# A nanobody against a Streptomyces nucleotidyl transferase domain

Our target was a Streptomyces protein containing a polymerase nucleotidyl transferase domain. The site we will look at combined beta strands with neighbouring helices and loops, and held both hydrophobic and charged side chains.

The target sequence: MTAMHSSSIRDLRTVADRLLKESPDFKIYLFGSTIRGVSNPQDTDIAIIYPEGSLKLAHRVAERYRTLNFSPPVEVIALSQSEQEEFDFLSSVGASLLWPFPDSN

The starting nanobody, 123 residues long: QVQLQESGGGLVQPGGSLRLSCAASGDTSGIYMVGWYRQAPGHQRELVAVKEVLGSQLYTESVKGRFTISRDNARKMVYLQMNSLKPEDTAVYYCNAKVILDDGDGDEKYTYWGQGTQVTVSS

The two are predicted to dock like this:
């Protein structure tokens, strides 16, 4: 099992849909053991990349993920766009885009 | 305001270890992220590691597996454990803290820096 269960992914996307509906410059990624295909991942690793000036909203989204009753438990980090550029985190961990996600509709 | 004081730098042989400490004082209640940066002579300051107060940590590629950032919230300390040190790790190391303050006009984001501690790795 190299990918998350699809209902689990939908739950993660629902958090973003509800909180970020009018915030189109946010991006949310999965990374870590869940992406690498480890059979028993110990956590669900999420990165929130937010535009400058949106720190409070980013922290609200992060806190919502941390309080979600999710298995395996969510670990989340929030980086501004400039912090991601400075650190190049997403490439270094092979992150995969979770949200926004163009559904079939 | 937050004041940051680094310590623990020094001279070490290649392959050796150092533990840097960063003491935070002042109004630390708004700190949401702490980090370590370094600057070698003639170079720009570069990110080494960051840690969210309530979350995960990140490292620049060249230190992964060798350095560990950690925090002791009760003592208001941030640490950088540096193992398997190499000559290219030679730099002044700076601690920083990112703070959000609600001052009634809106939320503002501030970054505070320490004055740095020298790490020299040479045989």
């Amino acid at each position: 099992m190299t990918a998350m269960h699809s209902s689990s992914i939908r739950d993660l996307r629902t958090v973003a849909d509800r909180l970020l509906k009018e915030s189109p410059d946010f991006k949310i990624y999965l990374f870590g053991s869940t992406i690498r295909g480890v059979s028993n991942p110990q956590d669900t690793d999420i990165a929130i990349i937010y535009p400058e000036g949106s720190l409070k909203l980013a922290h609200r989204v992060a806190e919502r993920y941390r309080t979600l009753n999710f298995s395996p438990p969510v670990e989340v980090i929030a980086l501004s766009q400039s912090e991601q550029e400075e650190f190049d985190f997403l490439s270094s961990v092979g992150a995969s885009l979770l949200w926004p996600f163009p559904d079939s509709n | 305001q937050v004041q940051l004081q680094e310590s623990g730098g020094g001279l070490v042989q290649p392959g050796g270890s150092l533990r840097l400490s960063c003491a935070a004082s002042g109004d630390t209640s708004g700190i949401y992220m702490v980090g370590w940066y370094r600057q070698a002579p003639g170079h720009q300051r570069e990110l080494v590691a960051v840690k969210e107060v309530l979350g995960s940590q990140l490292y620049t590629e060249s230190v992964k597996g060798r350095f560990t950032i950690s925090r002791d919230n009760a003592r208001k300390m941030v640490y950088l454990q540096m193992n398997s040190l190499k000559p290219e790790d030679t730099a002044v190391y700076y601690c920083n803290a990112k703070v959000i303050l609600d001052d009634g006009d809106g939320d503002e984001k501030y970054t505070y820096w320490g004055q740095g501690t020298q790490v020299t790795v040479s045989s």

Numbering runs sequentially along each chain and follows no antibody scheme. Every structure and outcome here was computed, and none was tested at the bench.

In each trial, a script made one or two swaps in the running best. At first that was the starting nanobody, which could not be placed on the target with any confidence.

## CDR3 and CDR2

Trial 1 made K98T in CDR3, replacing a lysine that had no reliable contacts to report. The predicted effect was negative. The threonine variant also lacked a settled position, so contacts could not explain the difference.

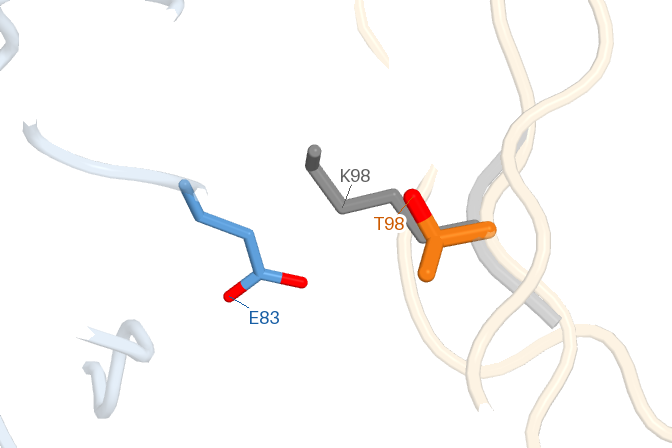
The binder's K98T swap near target Glu83, with the old binder laid onto the new pose, the old side chain gray, the new one orange and the target blue. The close-ups each come from a single predicted structure, whose polar contacts are dashed; the text goes by what most predictions agree on, which may be fewer bonds.

Trial 2 combined L54Y in CDR2 with K109E in CDR3, again at residues with no established partners. This gave a predicted gain, and both swaps were kept. The nanobody now had a defined pose. Its Glu109 hydrogen-bonded to target Tyr50 and rested against Tyr50 and Leu55, despite the like charge of target Glu52 nearby. Binder Tyr54 made no consistent contact. The glutamate's hydrogen bond may have helped, but the two swaps were not tested apart.

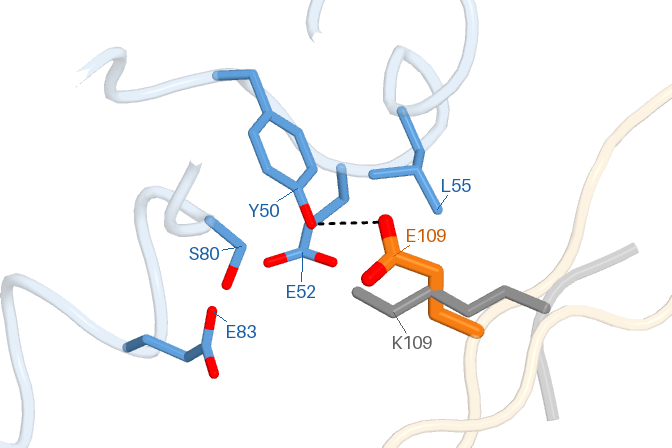
The binder's K109E swap with target Tyr50, Glu52, Leu55, Ser80 and Glu83.

Trial 3 paired S56A in CDR2 with K98L. Binder Ser56 had hydrogen-bonded to the backbone of target Val76, while binder Lys98 formed a salt bridge with target Glu83. The result was a large predicted loss, and the pose became uncertain. Neither new side chain could make those polar interactions, which may explain it.

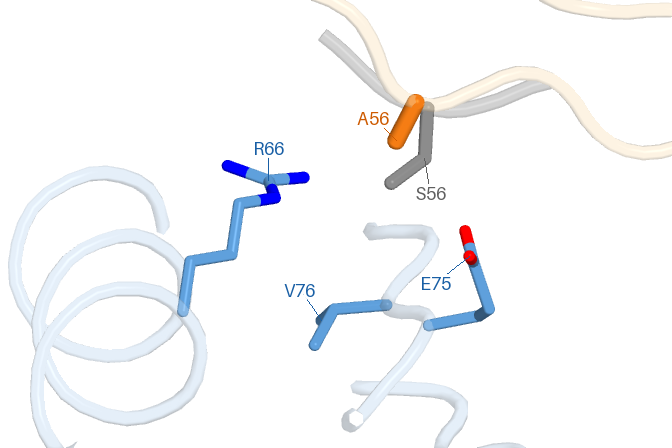
The binder's S56A swap with target Arg66, Glu75 and Val76.

In trial 4 came Y32L in CDR1 and K98R. The tyrosine had lain against target Leu55 and His59, and the lysine against Glu83. The predicted effect was negative, with no dependable placement. Arginine preserved the charge, so perhaps its shape fitted poorly, or perhaps the lost aromatic ring mattered.

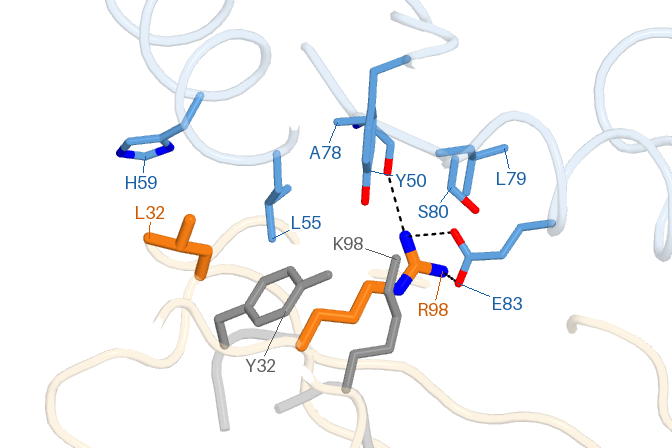
The binder's K98R and Y32L swaps with target residues including Leu55, His59 and Glu83.

## The strand face and the region around target Glu83

Trial 5 made V50D and L58I in CDR2. Binder Val50 had touched target Ile77, and binder Leu58 had touched both Phe31 and Ile77. A large predicted loss followed, and the nanobody no longer docked reliably. Burying a charge against hydrophobic side chains is costly, so aspartate was the likelier cause, though it was never tried alone.

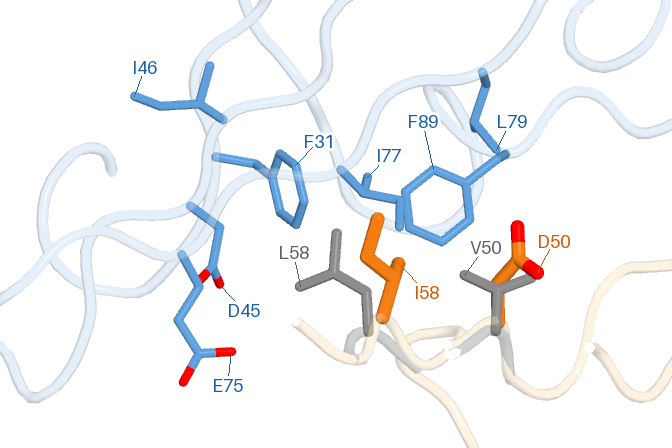
The binder's L58I and V50D swaps, laid onto the earlier pose, near target Phe31, Ile77 and Phe89.

Trial 6 brought K98Y and E109Q, changing the binder's salt bridge partner for target Glu83 and its hydrogen bond partner for target Tyr50. The predicted effect was strongly negative. No clear pose remained, possibly because two charged contact residues had been neutralised at once.

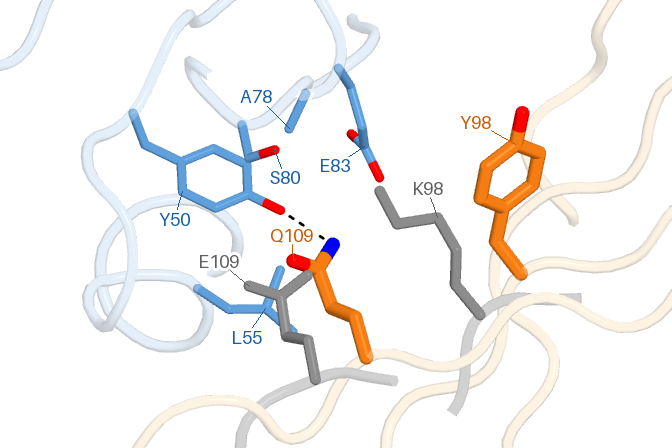
The binder's E109Q and K98Y swaps with target residues including Tyr50, Leu55 and Glu83.

Trial 7 took K98Y alone, replacing only the lysine paired with target Glu83. It produced a large predicted loss and an unresolved pose. This swap was therefore enough to do the damage, plausibly because a bulky, neutral ring could not replace a flexible, positive side chain beside the glutamate.

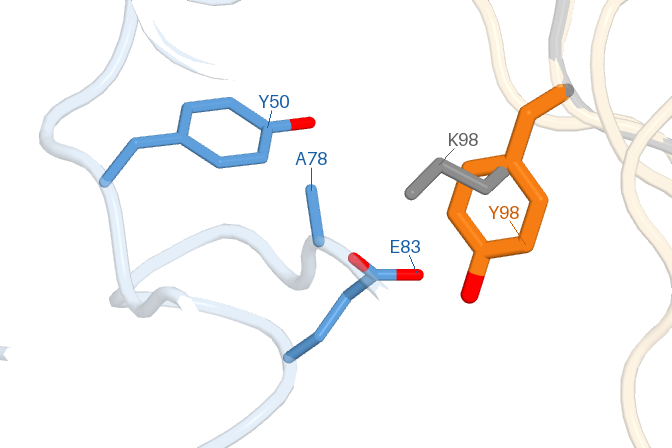
The binder's K98Y swap, laid onto the earlier pose, with target Tyr50, Ala78 and Glu83.

Trial 8 combined S56K and E109I. The serine had bonded to the backbone of target Val76, and the glutamate to target Tyr50. The predicted effect was strongly negative, leaving no trustworthy contacts. Isoleucine offered no side-chain hydrogen bond, and lysine may have been too long to sit beside the strand. Either could have contributed.

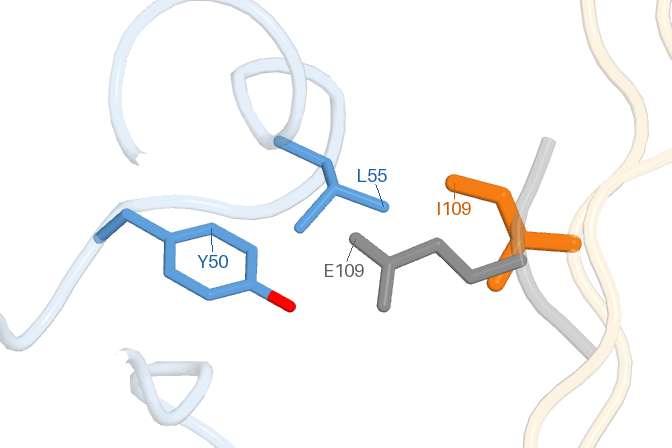
The binder's E109I swap, laid onto the earlier pose, with target Tyr50 and Leu55.

Trial 9 joined Y59H in CDR2 to K98L. Binder Tyr59 had only grazed target Phe89 and Val93, while the lysine held its salt bridge to Glu83. The predicted loss was large, and the placement was again uncertain. The missing charge was a reasonable suspect, although histidine could not be cleared.

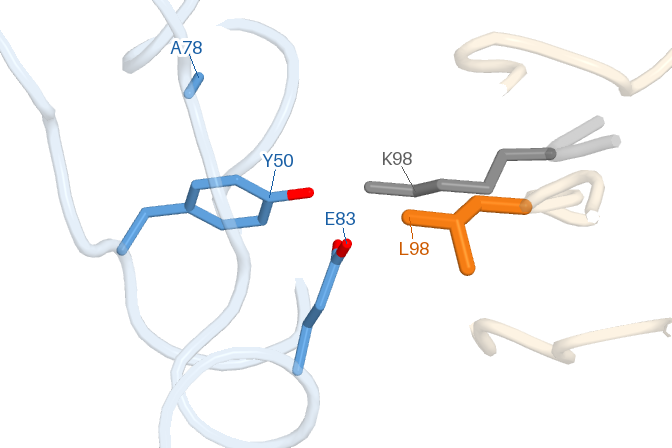
The binder's K98L swap with target Tyr50, Ala78 and Glu83.

## CDR1, between helix and strand

Trial 10 applied Y32F to the running best, still the design from trial 2. The tyrosine had leaned on Leu55 and His59 in a target helix. The predicted effect was positive, and the swap was carried forward. Phenylalanine touched the same two residues, so the contacts did not explain the gain. Shedding a hydroxyl may have made the ring easier to bury.

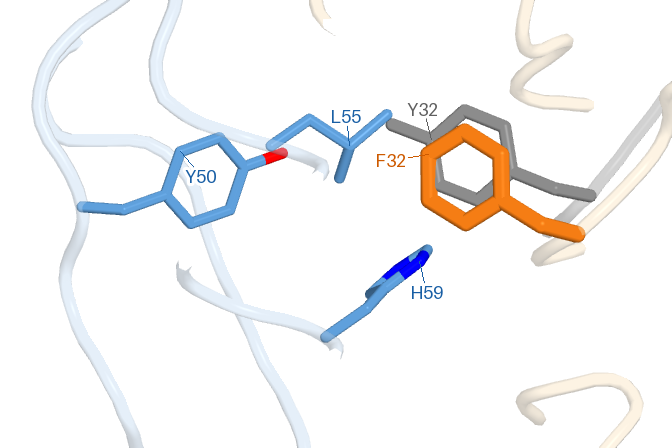
The binder's Y32F swap with target Tyr50, Leu55 and His59.

Trial 11 made F32I and L58Y. The phenylalanine had contacted target Leu55 and His59, and the leucine target Phe31, Ile77 and Phe89. The predicted effect was about neutral, so neither swap was kept. Both new side chains retained those partners. Elsewhere, binder Tyr54 picked up target His59 and Glu63, while the binder lost a salt bridge to Arg66 and some packing against Ile77 and Glu83. These shifts may have cancelled out.

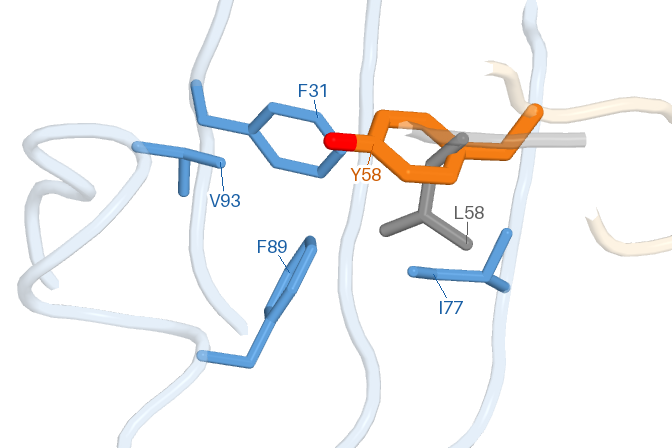
The binder's L58Y swap with target Phe31, Ile77, Phe89 and Val93.

Trial 12 was M33R in CDR1, where methionine had rested on target Ile77. It brought a predicted gain and became the running best. Arginine hydrogen-bonded to the backbone of target Ala78 and formed a salt bridge with Glu83. A polar side chain may have suited this spot, beside backbone and an acid, better than methionine did.

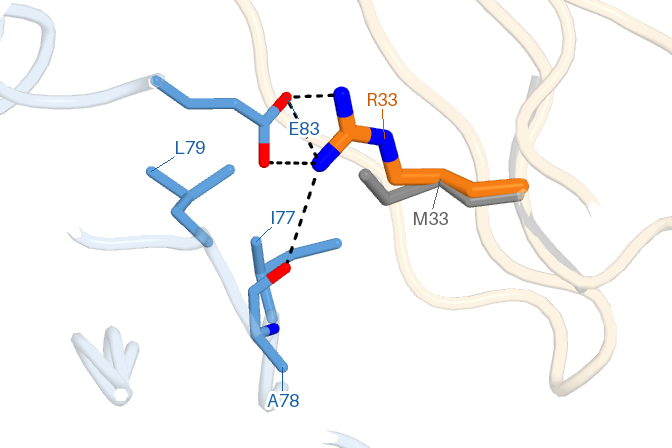
The binder's M33R swap with target Ile77, Ala78, Leu79 and Glu83.

## CDR2 along the target strand

Trial 13 paired E52S with S56G. The binder's Glu52 had formed a salt bridge with target Arg66, touched Ile77 and bonded to the Ala78 backbone. Its Ser56 had hydrogen-bonded to target Glu75 and the Val76 backbone. The predicted effect was positive, and both swaps stayed.

Binder Ser52 now bonded to the backbone of target Val76 and touched Ile77, while binder Gly56 met Val76 backbone to backbone. The binder's Arg33 gained packing against target Ile77 and Leu79, and its Tyr54 bonded to target His59, although some contacts with Glu83 were lost. Together, the smaller residues may have let the loop fit the strand more closely.

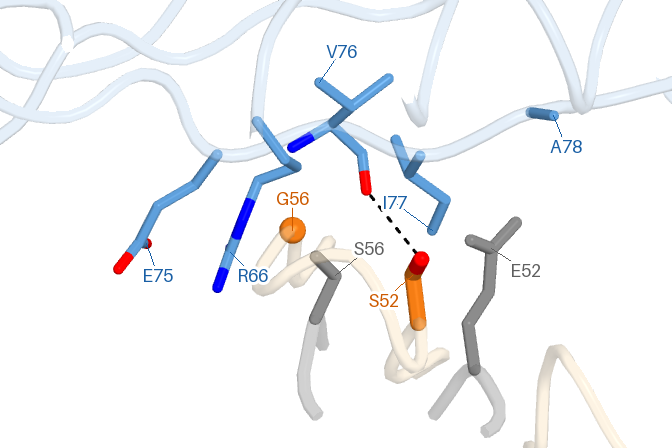
The binder's E52S and S56G swaps with target Arg66, Glu75, Val76, Ile77 and Ala78.

Trial 14 made R33Y and G56H. The arginine had engaged target Ile77, Ala78, Leu79 and Glu83, and the glycine had bonded to Val76. This was a large predicted loss, with no convincing pose. Either ring might have crowded the strand, and histidine might have resisted a backbone shape that glycine allowed.

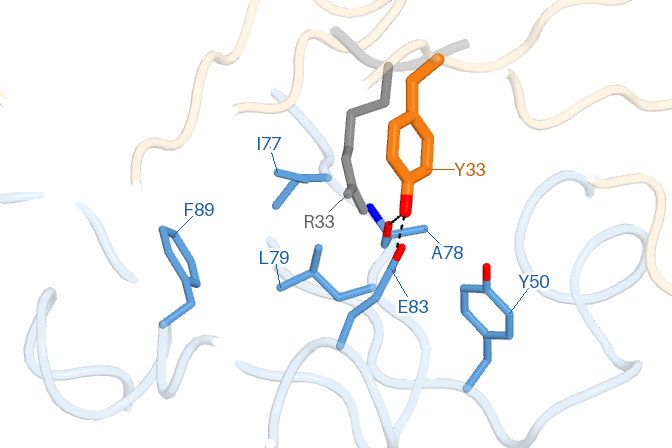
The binder's R33Y swap with target residues including Ile77, Ala78, Leu79 and Glu83.

## The hydrophobic patch and its neighbours

Trial 15 combined L58I with I100P in CDR3. The leucine had covered target Phe31, Ile77, Leu79, Phe89 and Val93, and the isoleucine had touched target Leu55 and His59. The pair gave a predicted gain and was retained.

Binder Ile58 kept all of that patch except Leu79, and binder Pro100 kept Leu55. The binder's Gly106 gained a backbone hydrogen bond with target Lys56, its Lys64 and Lys98 settled against target Ser92 and Glu83 respectively, and its Glu109 lost touch with Leu55. Proline may have steadied CDR3, but the credit belonged to the pair.

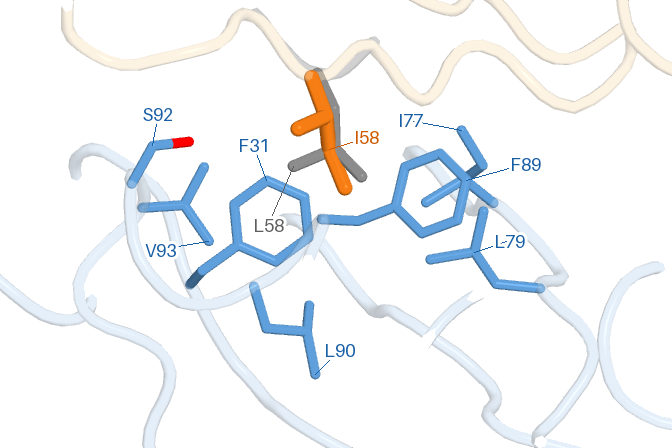
The binder's L58I swap with target residues including Phe31, Ile77, Leu79, Phe89 and Val93.

Trial 16 was R33T. The arginine had lain across target Ile77 and Leu79, bonded to the Ala78 backbone and paired with Glu83. There was essentially no predicted change, and arginine stayed. Threonine merely brushed target Ala78, so the contacts did not account for the tie. Apparently this salt bridge was dispensable by then, perhaps because binder Lys98 also served Glu83.

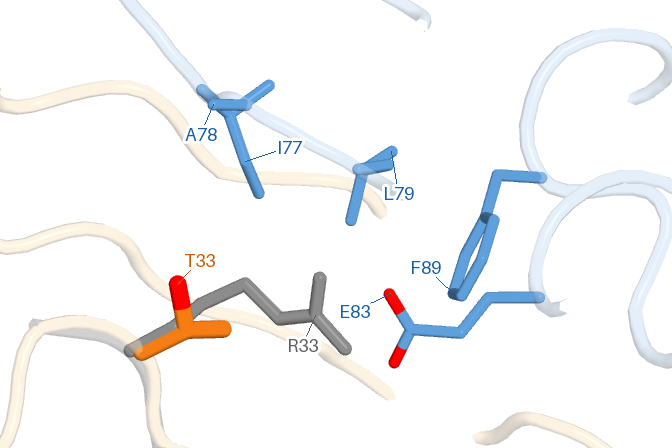
The binder's R33T swap with target Ile77, Ala78, Leu79, Glu83 and Phe89.

Trial 17 made E109L. The glutamate had touched and hydrogen-bonded to target Tyr50, while lying near the like charge of Glu83. The predicted effect was negative. Leucine contacted target Leu55 instead, and the backbone bond between binder Gly106 and target Lys56 disappeared. The link to Tyr50 may have helped position the loop, outweighing any repulsion.

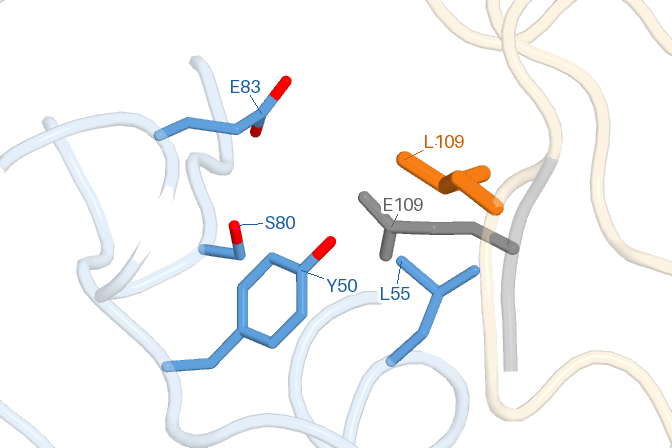
The binder's E109L swap with target Tyr50, Leu55, Ser80 and Glu83.

## The whole interface

The overall best came from trial 15 and carried Y32F, M33R, E52S, L54Y, S56G, L58I, I100P and K109E. It represented a large predicted gain over the start, with a confidently modelled interface.

Its sequence: QVQLQESGGGLVQPGGSLRLSCAASGDTSGIFRVGWYRQAPGHQRELVAVKSVYGGQIYTESVKGRFTISRDNARKMVYLQMNSLKPEDTAVYYCNAKVPLDDGDGDEEYTYWGQGTQVTVSS

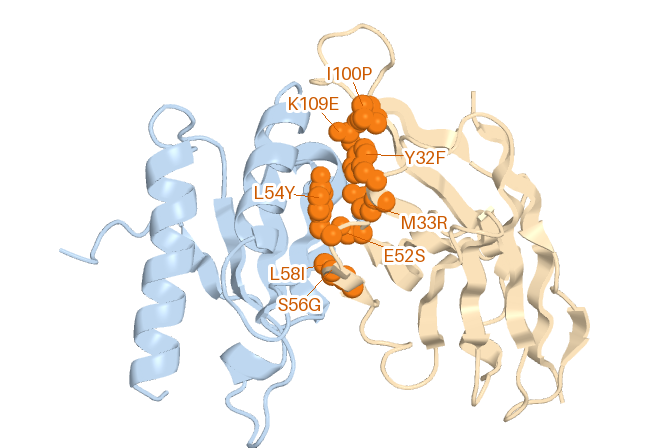
The final complex, with the target pale blue, the binder pale orange and the side chains that differ from the start as orange spheres.

So what did this target want from a binder? The predictions favored hydrophobic side chains at binder positions 50 and 58, over the patch around target Ile77 and Phe89, with framework Tyr37 and Leu47 alongside. They favored the small binder pair Ser52 and Gly56 against the backbone of target Val76. On the helix bearing target Leu55 and His59, they preferred phenylalanine to tyrosine at binder position 32, with binder Tyr54 and Pro100 also making contact.

Among charged residues, the predictions favored binder Lys98 facing target Glu83 and binder Glu109 bonding to target Tyr50. At binder position 33, either arginine or threonine served. They argued against replacing Lys98 or making position 109 hydrophobic. Less certainly, since those swaps came in pairs, they also argued against an acid at binder position 50 or a large side chain at 56.